Biochemist: The target is the peptidase M4 C-terminal domain-containing protein from Paramoeba aestuarina.

Target sequence: MRGTADNGGVHENSGIANLAYVLTVQGGVQPQLKSDEYVIPVGVTMSQQIYYLGFTHYLGHTSDFVDARVATVQAANTLYPDNYQVVDSTGNAWTAVGVVENN

Starting nanobody, numbered sequentially: QVQLQESGGGLVQAGGSLRLSCAASGSIGSRYQMTWYRQAPGKQREWVATMRSDGGKNYASSVEGRFTLSRDNAKNTVYLQMNSLKPEDTAVYYCNLVEVRGNYWGQGTQVTVSS

Folding the sequences together gives this model.
Amino acid sequence: MRGTADNGGVHENSGIANLAYVLTVQGGVQPQLKSDEYVIPVGVTMSQQIYYLGFTHYLGHTSDFVDARVATVQAANTLYPDNYQVVDSTGNAWTAVGVVENN
Amino acid sequence: QVQLQESGGGLVQAGGSLRLSCAASGSIGSRYQMTWYRQAPGKQREWVATMRSDGGKNYASSVEGRFTLSRDNAKNTVYLQMNSLKPEDTAVYYCNLVEVRGNYWGQGTQVTVSS
């Protein structure tokens, strides 16, 4: 994974969502130039459920990365309502990869 | 800062109707989802319905066909029309708004459906 993450150029849009997922799973550092956000890990089990539900239930036909962020945070709210850190980390992973509000 | 205010809850007999409102105030982007959840005493909070940013709507199977979402974009308000209410719909109903800058919750409005 690490050795191929930078090879891709071709998959940069899917790469952004994959990086947000990886940061949600394992936490950790953001790229130096994109965000000061440190992500507290959620773990693979919860992250997998969050991304599956978000992409299958809360993501509409006109999908960009802002929509994907909103959908996955919504999924975390639905699945883990009493775990505020899981919800916060889900959103913070998107911030860490540069998916923030556009005009 | 976004603040959510639910209204429209109350006591109603089974078979009756209520309309809940969730009004959002503050600076909101154009890309947000508004969702209704509910929680009965002693139970986990459960998802009821979502108005997606593109205007699409999703409903839990337990309410589909009875509950209807609508939105007034000029007022940043989402409505939940609840028809054919049953005692099992009794709960505190919470409004949630998710956007890029935040995840916001209302304080809830009580819905009680008596037999």

Structural biologist: All structures and binding effects here are predicted, not measured.

Biochemist: The first step changes the binder's glutamine 33 to leucine, aspartate 54 to serine and arginine 101 to asparagine. What happens?

Structural biologist: Predicted binding is far weaker, with no reliable pose. In the starting design, binder Gln33 hydrogen-bonds to target Tyr58's backbone, and binder Arg101 forms a salt bridge with target Glu101. The replacements cannot supply that chemistry, though no single substitution can be blamed.

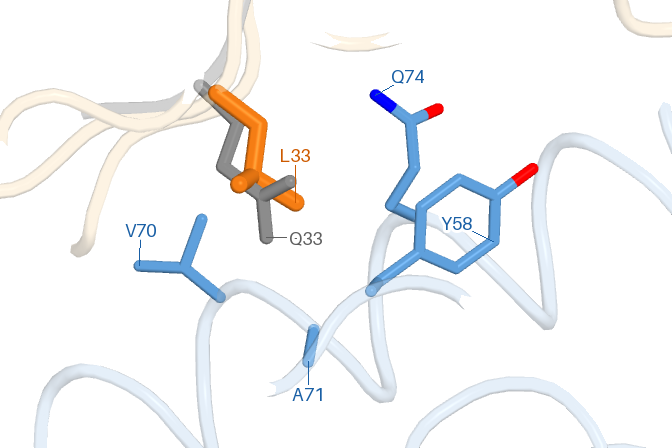
Glutamine 33 to leucine near target Tyr58 and Val70, with the old side chain gray, the new orange and the target blue. These views use one predicted model apiece and draw its polar contacts as dashes; the text follows the consensus of the predictions, so the two can differ.

Biochemist: What about arginine 52 to asparagine with asparagine 96 to aspartate?

Structural biologist: The pair is predicted to be very harmful, leaving placement uncertain. Binder Arg52 lies against target Tyr58 and Leu59, and binder Asn96 hydrogen-bonds to target Asn77. Shortening one and charging the other may disturb both patches.

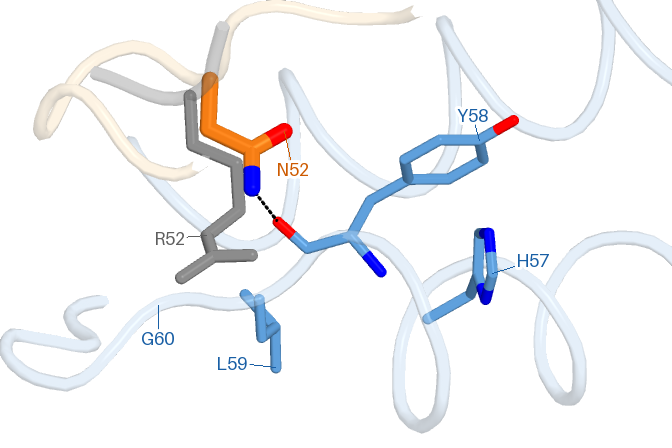
Arginine 52 to asparagine beside target Tyr58 and Leu59.

Biochemist: And arginine 52 to proline with serine 53 to tyrosine?

Structural biologist: The modelled interface deteriorates sharply, and no dependable arrangement emerges. Proline could distort CDR2, while tyrosine may not fit where binder Ser53 hydrogen-bonds to target Asp67.

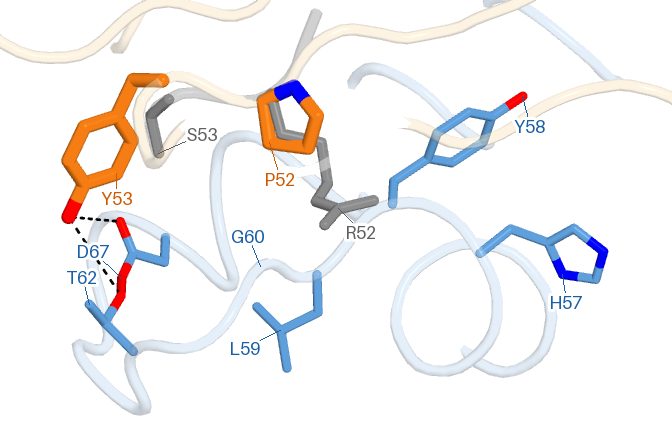
Arginine 52 to proline and serine 53 to tyrosine near target Tyr58 and Asp67.

Biochemist: Next, arginine 31 to phenylalanine and valine 100 to lysine?

Structural biologist: That is computed to be strongly unfavorable, without a trustworthy pose. Phenylalanine cannot replace binder Arg31's salt bridges to target Asp64 and Asp67. Lysine may also clash with or repel target Arg69, which binder Val100 rests against.

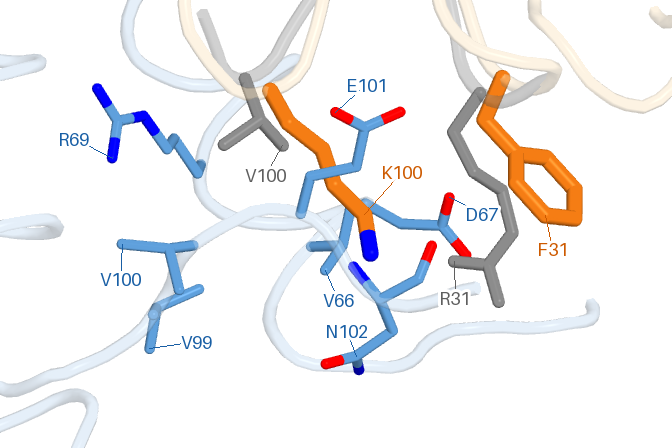
Valine 100 to lysine and arginine 31 to phenylalanine, overlaid on the earlier pose near target Asp67 and Arg69.

Biochemist: How does arginine 52 to glutamine fare alone?

Structural biologist: Predicted binding is weaker. Glutamine still touches target Tyr58 and hydrogen-bonds to the backbone there and at His57, but loses Leu59. Those bonds may not repay the cost of shedding water. The starting design remains the current lead.

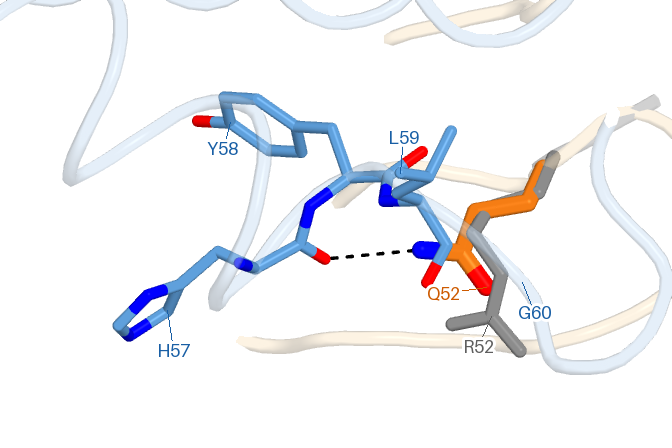
Arginine 52 to glutamine beside target His57, Tyr58 and Leu59.

Biochemist: And arginine 31 to lysine with arginine 52 to isoleucine?

Structural biologist: The modelled interaction gets stronger, making this the current lead. Binder Lys31 keeps the salt bridges and now also nestles against target Asp64 and Asp67. Binder Ile52 offers target Tyr58's ring a nonpolar partner. A like-charge encounter between binder Glu99 and target Glu101 also disappears. Either substitution could account for the gain.

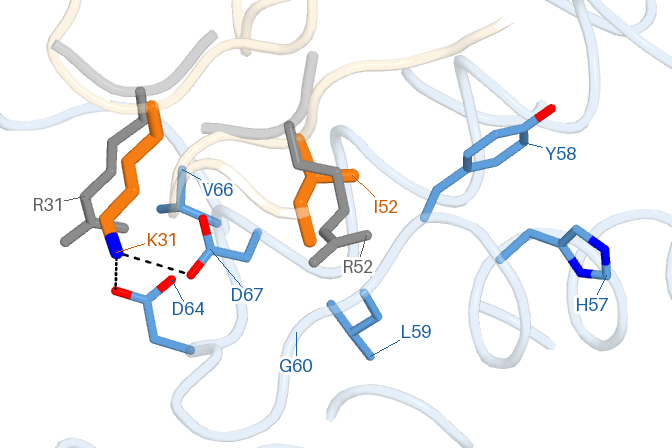
Arginine 31 to lysine and arginine 52 to isoleucine near target Asp64, Asp67 and Tyr58.

Biochemist: What does asparagine 103 to isoleucine do?

Structural biologist: It is predicted to be harmless, without real gain, so it is not kept. A hydrogen bond to target Asn77 gives way to nonpolar contact with Val73. Binder Asn96 also loses its bond to that asparagine while binder Tyr37 gains one, so the changes may cancel.

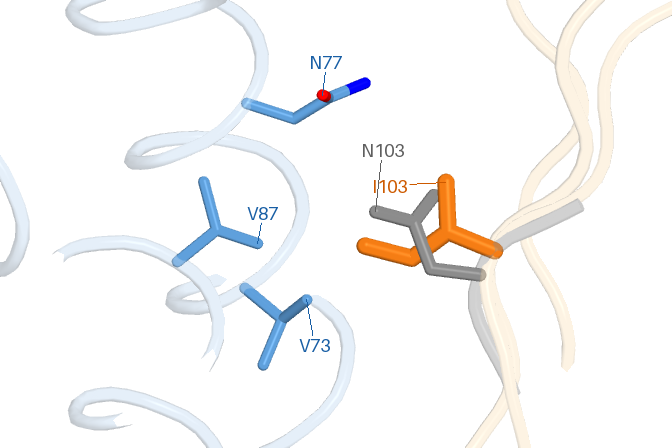
Asparagine 103 to isoleucine near target Val73 and Asn77.

Biochemist: And asparagine 58 to glutamine?

Structural biologist: Predicted binding is essentially unchanged. The longer amide leans on target His57 instead of hydrogen-bonding to its backbone, apparently an even trade. The current lead keeps asparagine.

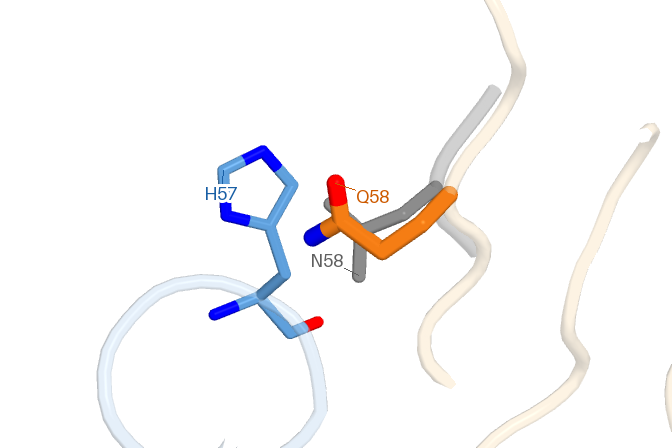
Asparagine 58 to glutamine beside target His57.

Biochemist: How about lysine 31 to histidine, valine 100 to phenylalanine and asparagine 103 to serine?

Structural biologist: Together they are computed to be highly unfavorable, and the binder's position becomes uncertain. Mostly neutral histidine is a poor substitute for lysine beside the target's aspartates. Phenylalanine may crowd target Val66 and Arg69, and serine may fall short of Asn77.

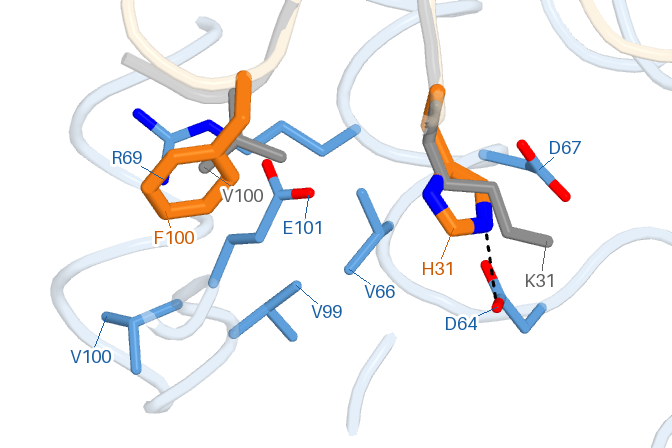
Valine 100 to phenylalanine and lysine 31 to histidine near target Asp64, Val66, Asp67 and Arg69.

Biochemist: Then asparagine 96 to valine with asparagine 103 to glutamate?

Structural biologist: The modelled interaction gets much weaker. Binder Asn96 hydrogen-bonds to target Gln74 and Asn77 in the current lead, whereas valine makes no lasting contact. Binder Glu103 preserves its position's bond to target Asn77. I suspect the lost amide at 96, though the added charge could contribute.

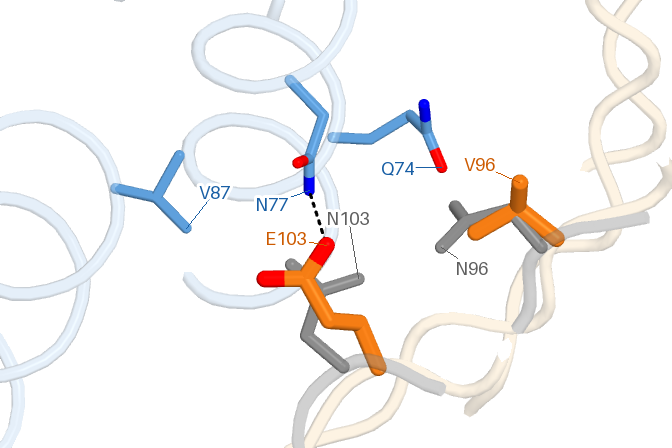
Asparagine 103 to glutamate and asparagine 96 to valine near target Gln74 and Asn77.

Biochemist: What about isoleucine 52 to leucine?

Structural biologist: This is predicted to be helpful and becomes the current lead. Both isomers sit against target Tyr58, but binder Tyr37 now hydrogen-bonds to target Gln74's backbone, and binder Trp47 reaches target His57. Leucine's different branching may let the surrounding surface settle more snugly.

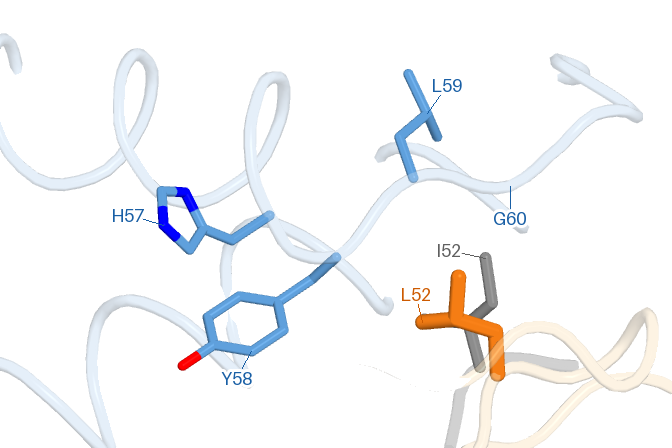
Isoleucine 52 to leucine beside target His57 and Tyr58.

Biochemist: Next, glutamine 33 to histidine, glutamate 99 to aspartate and valine 100 to alanine?

Structural biologist: The modelled interface improves, and all three enter the current lead. Binder His33 keeps the bond to target Tyr58's backbone and the Val70 contact, adds packing against Tyr58, Ala71 and Gln74, and hydrogen-bonds to Gln74. Binder Asp99, like the glutamate, only grazes target Val70. Binder Ala100 gives up some packing but retains its backbone bond to target Arg69, while binder Ser30 gains hydrogen bonds to target Glu101. The individual contributions cannot be separated.

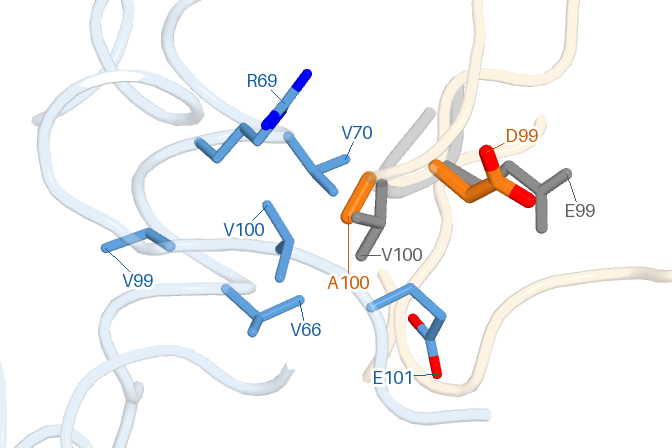
Valine 100 to alanine and glutamate 99 to aspartate near target Arg69, Val70 and Glu101.

Biochemist: And lysine 31 to tyrosine?

Structural biologist: Predicted binding is weaker, so lysine stays. The ring lies against target Val66, Asp67 and Val70, but the salt bridges vanish and binder His33 loses target Ala71. This acidic patch seems to value positive charge over aromatic packing.

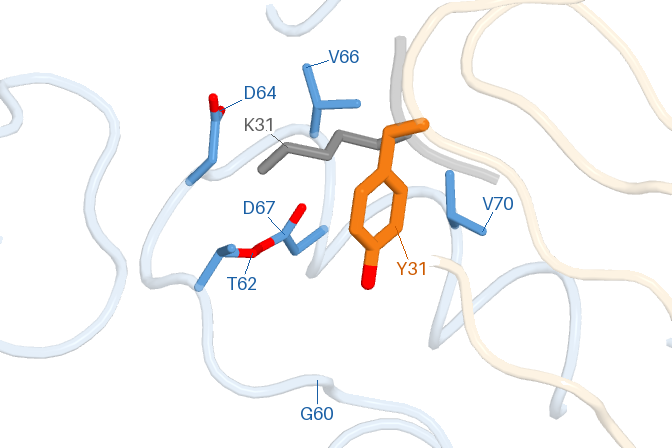
Lysine 31 to tyrosine near target Asp64, Val66, Asp67 and Val70.

Biochemist: What about serine 30 to lysine, threonine 50 to proline and arginine 101 to tyrosine?

Structural biologist: The modelled interface deteriorates greatly. Binder Lys30 keeps the backbone bond to target Glu101 but loses serine's side-chain bond, while binder Tyr101 gains a bond to that glutamate's backbone. Binder Pro50 still touches target Tyr58, yet binder His33 loses its hydrogen bond there and binder Trp47 its packing. Proline may distort the supporting strand, though its effect is not isolated.

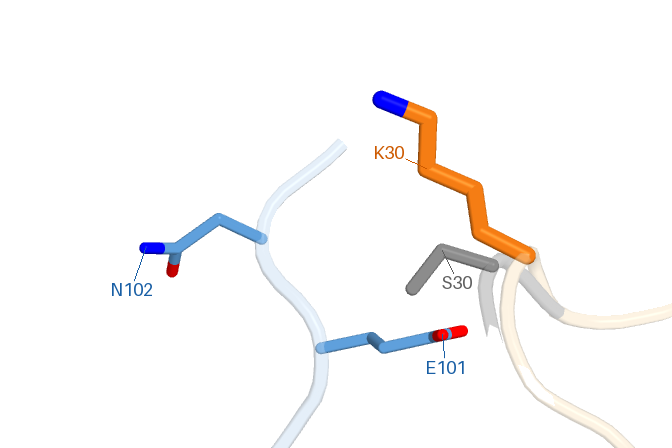
Serine 30 to lysine beside target Glu101 and Asn102.

Biochemist: And alanine 100 to leucine?

Structural biologist: That is predicted to be very harmful. Leucine adds contacts with target Val66, Arg69, Val99 and Val100, but binder Ser30 loses its hydrogen bonds to target Glu101. The extra bulk may push that target loop out of place.

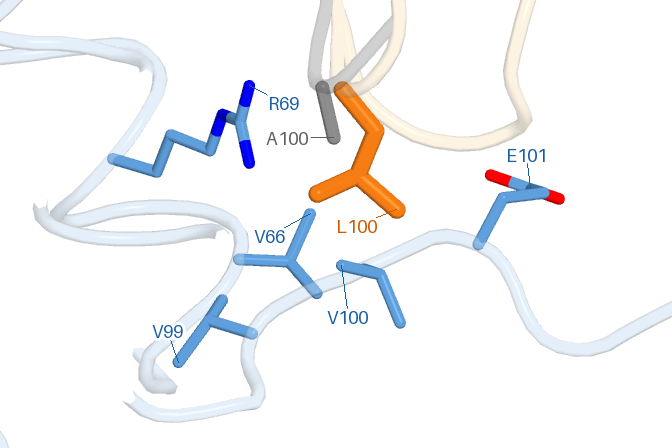
Alanine 100 to leucine near target Val66, Arg69 and Glu101.

Biochemist: How about aspartate 99 to glutamine, alanine 100 to glutamate and arginine 101 to glycine?

Structural biologist: Predicted binding is much weaker, with no convincing pose. Binder Asp99 makes little contact, but Ala100 and Arg101 both touch target Glu101. Adding a negative charge there while removing a positive one plausibly causes repulsion, and glycine may loosen CDR3.

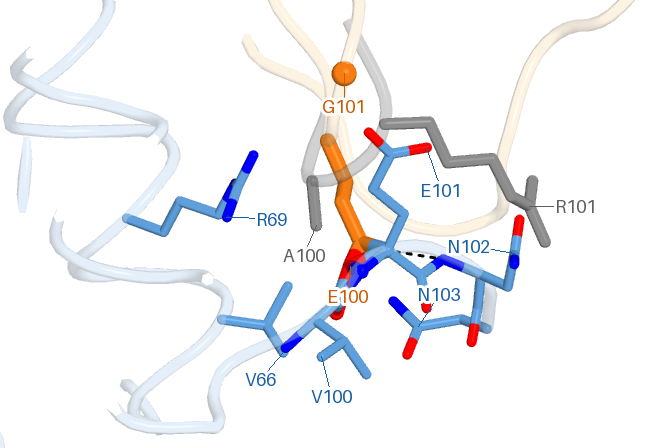
Alanine 100 to glutamate and arginine 101 to glycine near target Arg69 and Glu101.

Biochemist: Which design comes out best overall?

Structural biologist: The one carrying arginine 31 to lysine, glutamine 33 to histidine, arginine 52 to leucine, glutamate 99 to aspartate and valine 100 to alanine. Its predicted binding is far stronger than the starting design's, and its interface is modelled with confidence.

Final sequence: QVQLQESGGGLVQAGGSLRLSCAASGSIGSKYHMTWYRQAPGKQREWVATMLSDGGKNYASSVEGRFTLSRDNAKNTVYLQMNSLKPEDTAVYYCNLVDARGNYWGQGTQVTVSS

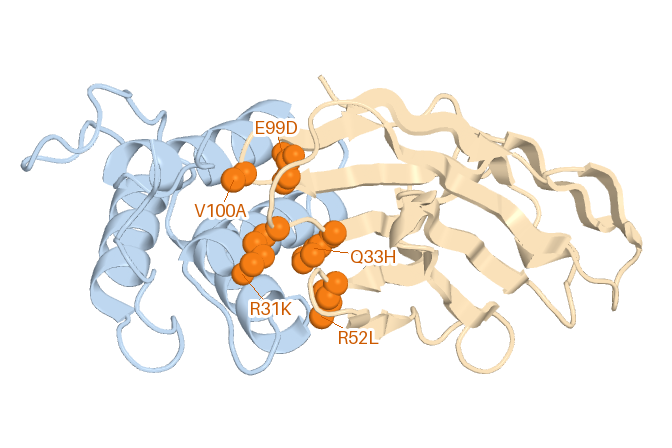
The final complex, with the target pale blue, the binder pale orange and the substituted side chains as orange spheres.

Biochemist: So what does this target want from a binder?

Structural biologist: The predictions favor a positive charge at binder position 31, facing target Asp64 and Asp67, and leucine at 52 against target Tyr58. Histidine at 33 appears well suited to bridging target Tyr58 and Gln74. Along the target helix bearing Gln74, Asn77 and Thr78, the best design keeps hydrogen-bonding groups at binder positions 35, 37 and 96, with Trp47, Val98 and Trp105 providing packing. Binder position 100 favors a small residue whose backbone bonds to target Arg69, apparently leaving binder Ser30 free to engage target Glu101. Binder positions 58 and 103 tolerate some change.

The predictions argue against an aromatic ring at binder position 31, glutamine at 52 and anything bulkier than valine at 100. Prolines at 50 or 52 and replacements of binder Asn96 or Arg101 also fare poorly, although they appear only in combinations.